Side-Chain Swaps in a Nanobody Designed Against AmmeMemoRadiSam System Protein B

The target is AmmeMemoRadiSam system protein B from Nitrososphaerota, possibly a single domain of it: MIIASSDFTHYEPNEFAHEQDKALIEPILDLDIEQFYKVLHEKNVTACGYGAIASTMVACKKLGATKGELLKYATSGDVMGDTSSVVGYGSIIFT

The starting binder is a 114-residue nanobody: QVQLQESGGGLVQAGGSLRLSCAASGSVTSINTGGWYRQAPGKQREFVAISIRDTINYAGSVKGRFTISRDNAKNTVYLQMNSLEPEDTAVYYCNVLLRGRNYWGQGTQVTVSA

Predicted structure:
């Protein structure tokens, strides 16, 4: 059981951050490293925020984890009202 | 190939309730991730609610009044809207994620009158 907290999308409009983060979070929860990288490349996402997550996924799979569970997801725009440039963030537990 | 059909909008008096539905059809297996957004006249579309698997988040302005839910047997996402206020007047759009792609509905009008 490993808990990871991370930033996701940085400095994008709120709706874009929601769309991008949702698409990337799904393969993370499935511990599907190949699909995760595929989506990253298709969306041309930089390693900022998402880079450390791939390393955590690899480590968790080696330790026997089979899935992730999302404990929290929000953007700064969801909380603070400024929706023009947000940070997506959340935490995932791997089991 | 995937189509979203929104329903449940309409005219309601302040303090009333509506339940919006967003049914997915076509090559759909199950909906794990969905959300609701809204656009009032002259404003940008804004976040209302999101469900990622079992994890839910709401915009601050609707928290405690709106509830998002899913029925995977019907491939449908719901938004229960209680204690409606005139400021909730907008076109409401559903969004679902299927196989890495976001799909949007055409929108349903919600009008809250005094």

Residues are numbered sequentially along each chain, without an antibody numbering scheme. The target site combines a helical surface, carrying His18, Lys22 and the acidic Glu15, Glu19, Glu26 and Asp30, with a strand that includes Leu70 to Tyr73. The binder's CDR2 reaches the strand, while all three CDR loops and part of the framework meet the helical surface.

Every structure and change in binding described here comes from computation, not experiment. Each candidate is compared with the parent, the best design so far. Swapped residues belong to the binder, and the partners they touch belong to the target.

The first candidate is p.Thr55Tyr, in CDR2, where threonine rests against Leu70 and Lys72 and hydrogen-bonds to the Leu70 backbone. The swap is predicted to strengthen binding, and this becomes the parent. Tyrosine lies along Leu70, Leu71, Lys72 and Tyr73 and bonds to the Tyr73 backbone. Its ring probably covers strand surface that threonine is too short to reach.

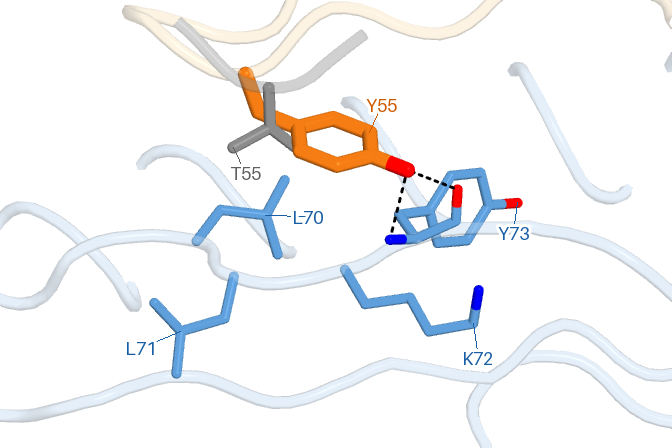
The swap p.Thr55Tyr beside target Leu70 to Tyr73, with the old side chain gray, the new one orange and target residues blue. In every panel, a dashed line is a polar contact in that particular model; the description keeps to bonds found in a majority of the models.

In CDR3, p.Arg99Asp reverses the charge of a residue that only grazes Gln35. Computed binding is essentially unchanged, and the parent stays. Aspartate finds no lasting partner, so charge here seems to matter little.

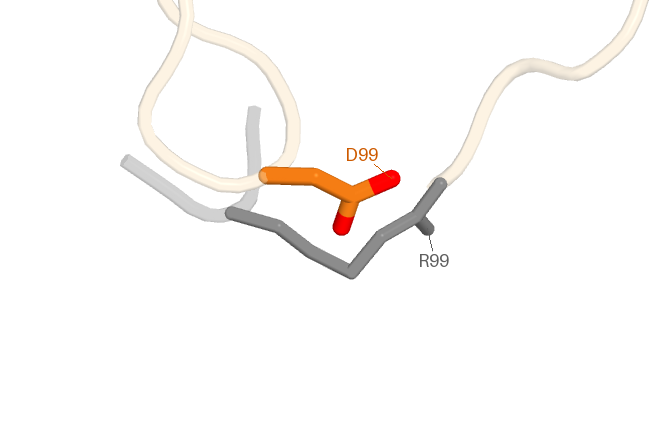
The swap p.Arg99Asp, with no target residue near enough to draw.

Next comes p.Arg53Lys + p.Asn95Arg. Arg53 in CDR2 leans on Leu29 and forms a salt bridge with Asp30; Asn95 in CDR3 hydrogen-bonds to Lys22. The pair is expected to reduce affinity sharply, and no reliable complex emerges. Arginine at 95 may crowd and repel the target's Lys22, though neither swap is tested alone.

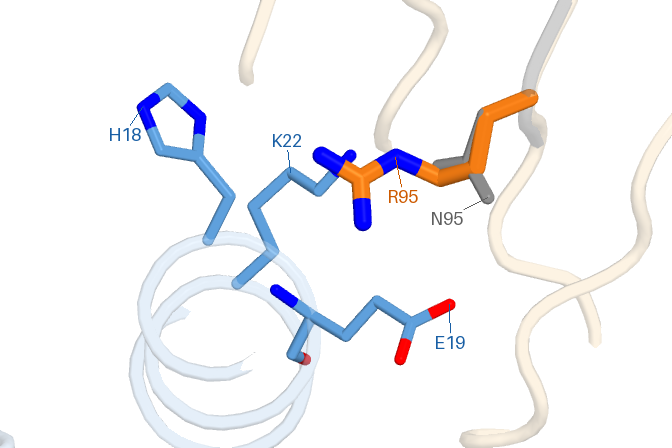
The swap p.Asn95Arg, overlaid on the parent's pose near target His18, Glu19 and Lys22.

The candidate p.Tyr55His + p.Leu97Phe + p.Asn102Gly alters the strand-covering tyrosine and two CDR3 residues: Leu97, which touches Ala23 and Glu26, and Asn102, which lies against Glu19 and bonds to its backbone. Computed binding goes down steeply. The binder cannot be placed with confidence, so the loss is hard to assign.

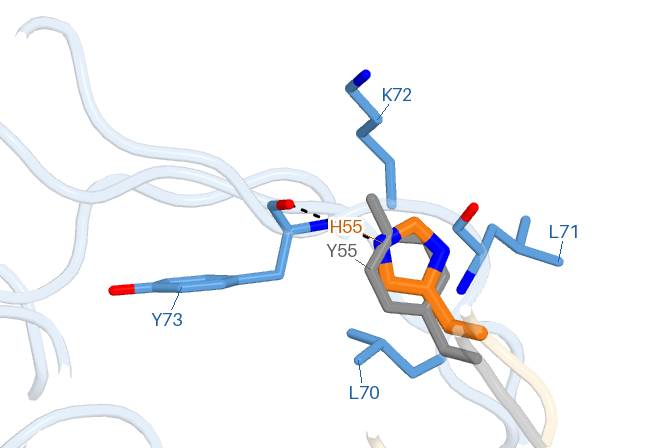
The swap p.Tyr55His beside target Leu70 to Tyr73.

In p.Gly34Val + p.Tyr55His + p.Arg99Gly, the same tyrosine changes along with Gly34 in CDR1, which has no steady partner, and the peripheral Arg99. This combination is predicted to destabilize the complex greatly. Histidine keeps the Tyr73 backbone bond but loses Leu71, and binder Tyr37 leaves target His18. Neither Val34 nor Gly99 holds the target, though both might alter loop shape.

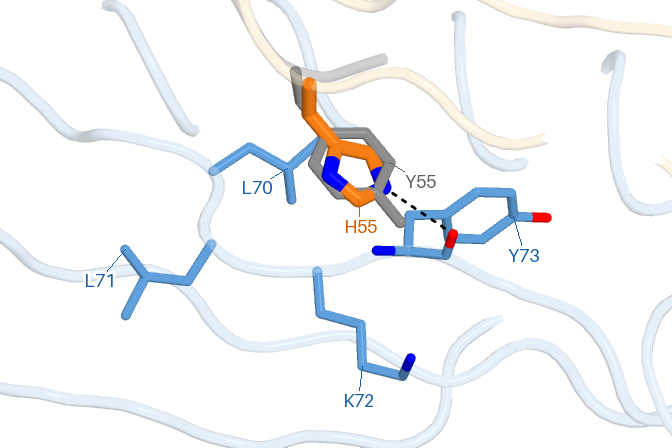
The swap p.Tyr55His with target Leu70, Leu71, Lys72 and Tyr73.

Taken alone, p.Tyr55His replaces the ring spanning Leu70 to Tyr73. It is predicted to weaken binding. Histidine bonds to the backbone of Leu71 and Tyr73 but packs only against Leu70 and Lys72, suggesting that hydrogen bonds cannot make up for lost coverage. The two steeper losses with histidine therefore probably involve the accompanying swaps.

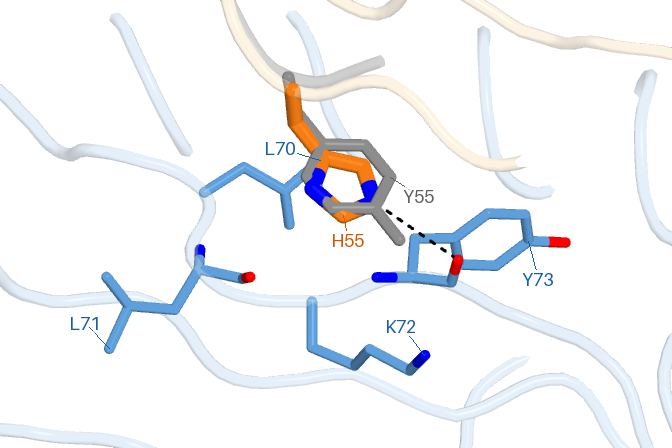
The single swap p.Tyr55His against target Leu70 to Tyr73.

With p.Arg53Asn + p.Leu97Tyr, the arginine paired with Asp30 changes together with the leucine over Ala23 and Glu26. A large drop in affinity is expected, and the binding geometry is uncertain. Asparagine cannot form a salt bridge, and tyrosine may be too bulky against the helix.

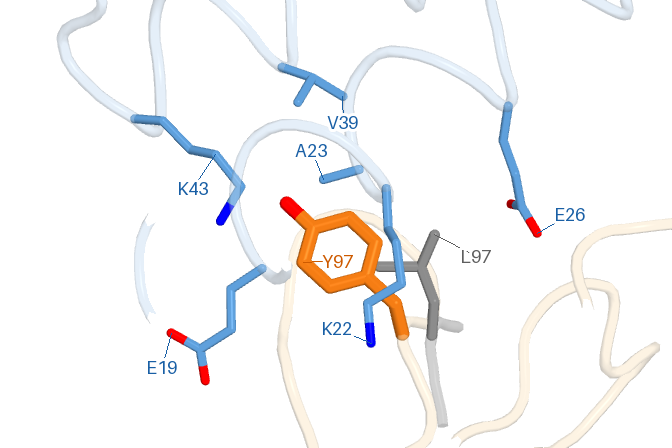
The swap p.Leu97Tyr, overlaid on the parent's pose near target Lys22, Ala23 and Glu26.

The candidate p.Asn57Tyr + p.Leu97Ser + p.Gly100Ala changes that leucine again, plus Asn57 in CDR2, which brushes Tyr73 and Ala74, and Gly100 in CDR3, which skims Ala23, Val39 and Lys43. Computed binding falls far below the parent's, with no dependable model of the complex. Serine would give up leucine's nonpolar surface, but the other swaps may contribute.

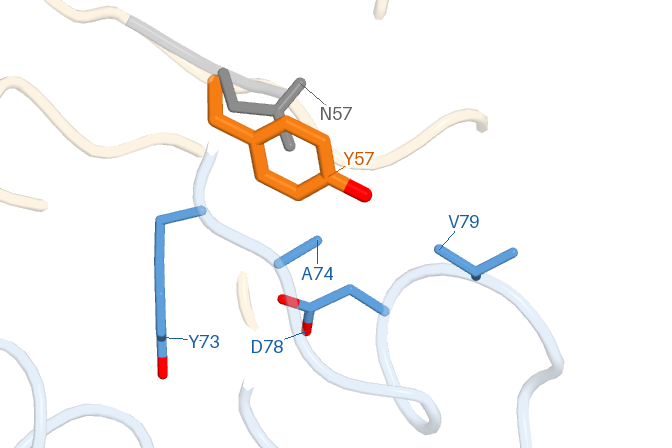
The swap p.Asn57Tyr, overlaid on the parent's pose near target Tyr73, Ala74 and Asp78.

In p.Asp54Arg + p.Gly100Tyr, the CDR2 aspartate has no steady partner and the glycine makes only the glancing contacts just described. The pair is expected to enhance affinity and becomes the parent. Arg54 forms a salt bridge with Glu69, while Tyr100 settles against Glu26, Pro27, Gln35 and Val39. Charge pairing and added packing are both plausible sources of the gain, and their shares are unknown.

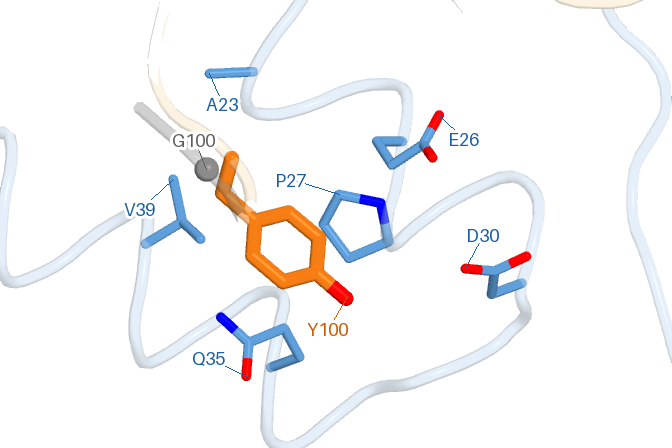
The swap p.Gly100Tyr among target Glu26, Pro27, Gln35 and Val39.

The candidate p.Tyr55Phe + p.Tyr100Lys changes both introduced tyrosines, one on the strand and one over Glu26, Pro27, Gln35 and Val39. Computed binding goes down. Phenylalanine keeps the strand packing but, lacking a hydroxyl, loses the Tyr73 backbone bond. Lysine gains a salt bridge to Glu42 while leaving Glu26 and Pro27. The new charge pair apparently does not repay these losses.

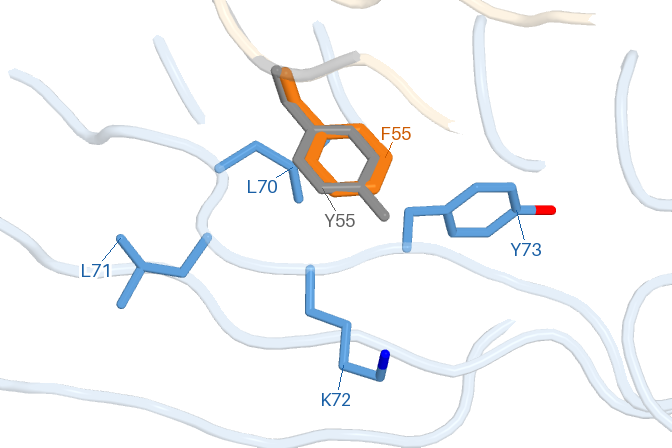
The swap p.Tyr55Phe beside target Leu70 to Tyr73.

Next is p.Thr33Glu + p.Arg53Leu + p.Tyr100Phe. Thr33 in CDR1 touches Lys22, Arg53 now pairs with both Glu26 and Asp30, and Tyr100 covers the patch around Pro27. The swaps are predicted to weaken binding severely, leaving no trustworthy pose. Removing a positive charge and adding a negative one near these target acids may be responsible.

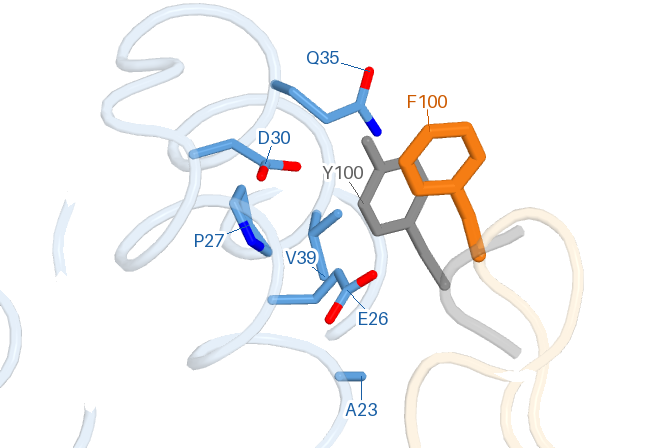
The swap p.Tyr100Phe, overlaid on the parent's pose near target Glu26, Pro27 and Gln35.

Three CDR2 swaps make up p.Ile50Glu + p.Arg53Lys + p.Asn57Thr. Ile50 lightly touches His18 and Tyr73, Arg53 holds Glu26, Leu29 and Asp30, and Asn57 grazes Tyr73. Together they are predicted to stabilize the complex, giving a new parent. Glu50 packs against His18 and hydrogen-bonds to it, Lys53 retains Leu29 and Asp30, and Thr57 stays marginal. The His18 bond is a plausible but unisolated cause. Since lysine is tolerated here, p.Asn95Arg looks the likelier source of the earlier loss with p.Arg53Lys.

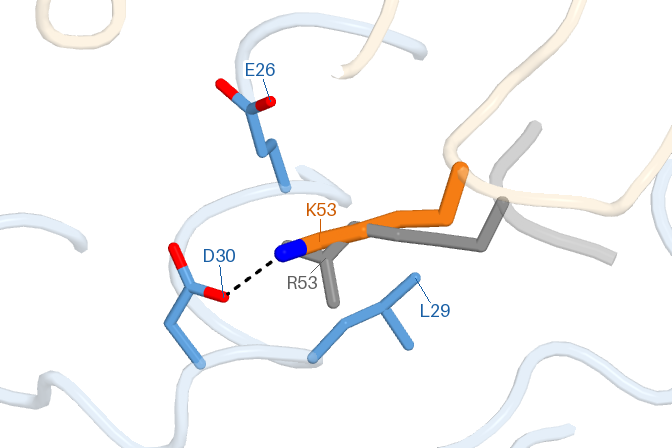
The swap p.Arg53Lys near target Glu26, Leu29 and Asp30.

The candidate p.Thr33Pro + p.Gly35Leu + p.Tyr55Trp alters the strand tyrosine and two CDR1 residues. Thr33 touches Lys22 and bonds to Glu26, while Gly35 just reaches Lys22. Computed binding goes down sharply, and the binder's placement is unresolved. Proline cannot supply threonine's hydrogen bond, and either larger side chain might crowd the interface.

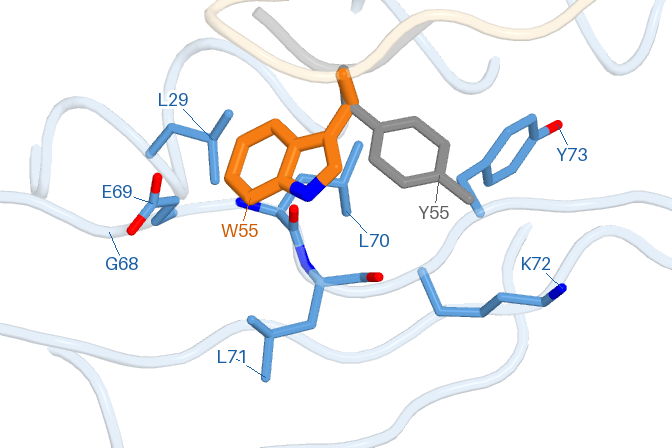
The swap p.Tyr55Trp, overlaid on the parent's pose along target Glu69 to Tyr73.

In p.Tyr55Phe + p.Leu97Ala + p.Tyr100Phe, Tyr55 starts on the strand, Leu97 on Lys22, Ala23 and Glu26, and Tyr100 on the Pro27 patch, now with a hydrogen bond to Asp30. The set is expected to reduce affinity greatly. The binder docks differently: Phe55 meets Ile3, Ala97 meets Lys72, and Phe100 lies against Lys22, Ile25, Leu70 and Tyr73. Losing both hydroxyls and leucine's bulk may leave too little to fix the original orientation.

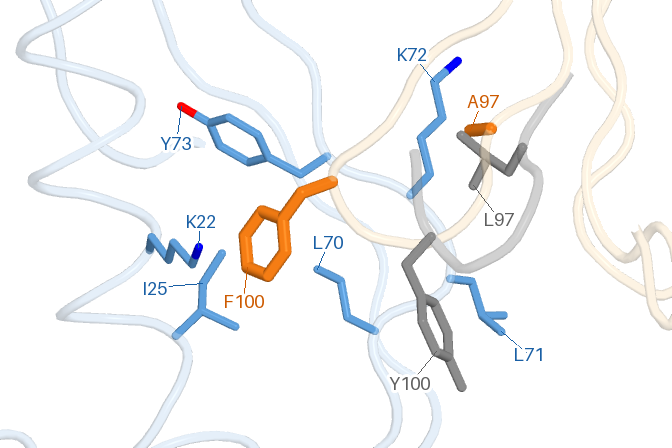
The swaps p.Tyr100Phe and p.Leu97Ala, with the old binder overlaid on the new pose near target Lys22, Ile25 and Leu70 to Tyr73.

The pair p.Gly35Arg + p.Tyr55Phe replaces the glycine near Lys22 and the tyrosine bonded to the Tyr73 backbone. It is predicted to destabilize the complex markedly, and no convincing arrangement is found. Phe55 has already appeared in a milder loss, so suspicion falls on a bulky cation beside the target's Lys22.

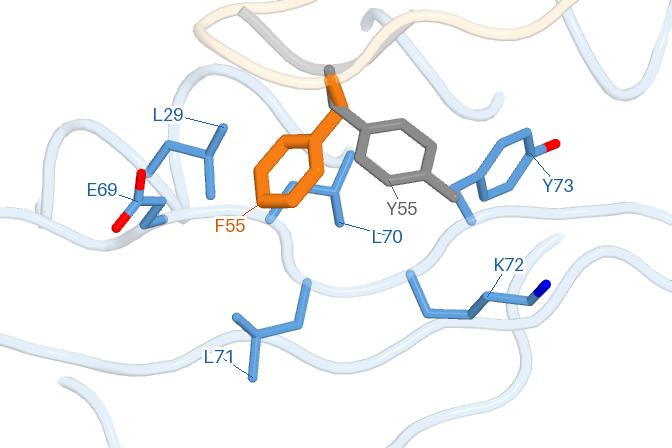
The swap p.Tyr55Phe, overlaid on the parent's pose along target Glu69 to Tyr73.

The swap p.Arg101Gly changes a CDR3 residue that forms a salt bridge with Glu42. Computed binding drops steeply. Glycine makes no lasting contact, binder Tyr100 slips off target Glu26 and Pro27, and binder Thr33 loses its bond to Glu26. Arginine probably both supplies a charge pair and steadies the loop, which glycine would make more flexible.

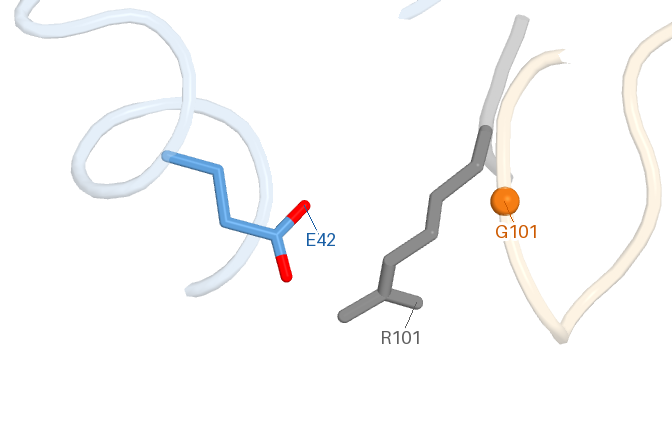
The swap p.Arg101Gly beside target Glu42.

The candidate p.Tyr55His + p.Thr57Tyr + p.Leu97Phe changes the strand tyrosine, a threonine that skims His18, Tyr73 and Asp78, and the leucine on Lys22, Ala23 and Glu26. Much weaker binding is predicted, without a credible pose. Histidine is already unfavorable alone, and the rings at 57 and 97 may add crowding.

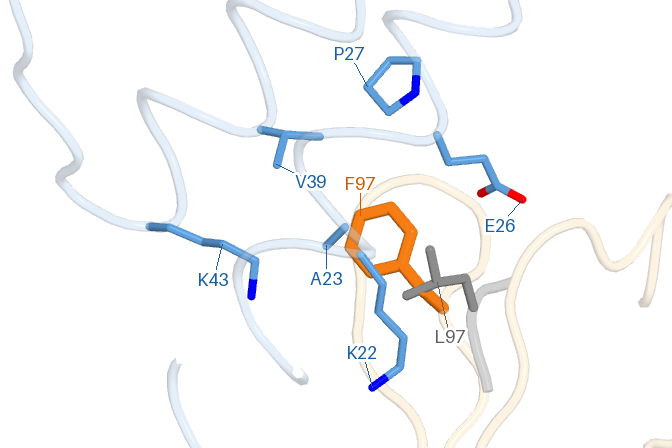
The swap p.Leu97Phe, overlaid on the parent's pose near target Lys22, Ala23 and Glu26.

In p.Lys53Arg + p.Tyr100Gly, two starting residues return. Lys53 touches Leu29 and pairs with Asp30; Tyr100 covers Glu26, Pro27, Asp30 and Gln35 and bonds to Asp30. The pair is expected to reduce affinity. Arginine forms salt bridges with Glu26 and Asp30, but glycine only skims the surface. The missing ring is the likelier cause, since arginine's contacts look ample.

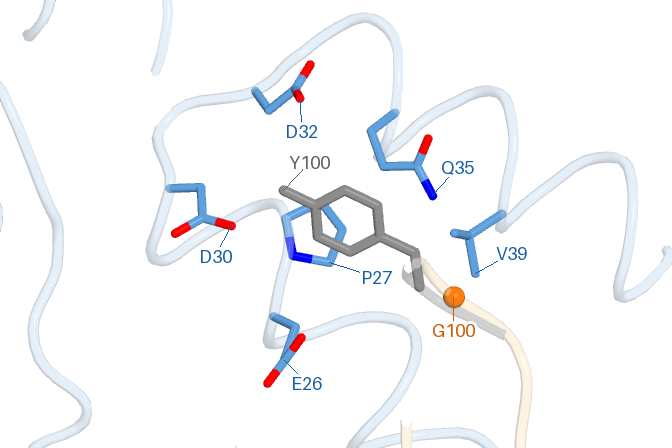
The swap p.Tyr100Gly near target Glu26, Pro27, Asp30 and Gln35.

The best design overall is thus p.Ile50Glu + p.Arg53Lys + p.Asp54Arg + p.Thr55Tyr + p.Asn57Thr + p.Gly100Tyr. Its interface is modelled with confidence, and it is predicted to bind far more strongly than the starting nanobody: QVQLQESGGGLVQAGGSLRLSCAASGSVTSINTGGWYRQAPGKQREFVAESIKRYITYAGSVKGRFTISRDNAKNTVYLQMNSLEPEDTAVYYCNVLLRYRNYWGQGTQVTVSA

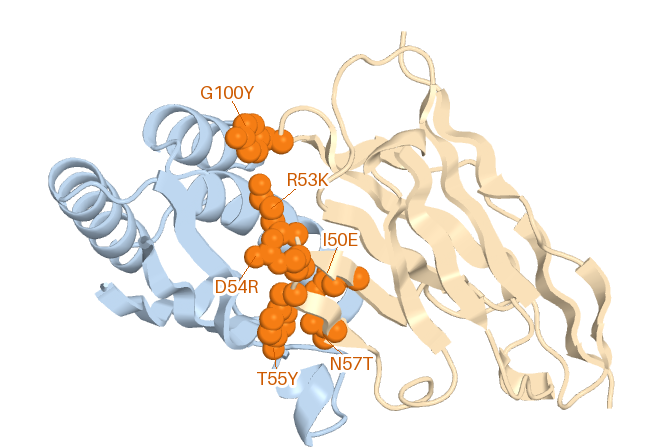
The final complex, with the target pale blue, the binder pale orange and side chains that differ from the start as orange spheres.

Against this target, the predictions favor tyrosine at binder position 55, covering the Leu70 to Tyr73 strand and bonding to its backbone, and arginine at 101, paired with Glu42. Single swaps support both. Combined swaps suggest tyrosine at 100 over the Pro27 patch, positive side chains at 53 and 54 facing Asp30 and Glu69, and glutamate at 50 beside His18. Binder Ile52 and the framework's Tyr37, Phe47 and Trp104 also line the modelled interface but are untested.

Around the target's Lys22, the predictions favor keeping binder Thr33, Gly35, Asn95 and Leu97. Every candidate that changes one of them is predicted to bind far more weakly, although each carries other swaps too. The changes to avoid, on this computed evidence, are bulk or positive charge beside Lys22, histidine or phenylalanine at 55, loss of the ring at 100, and loss of the positive charge at 53 or 101.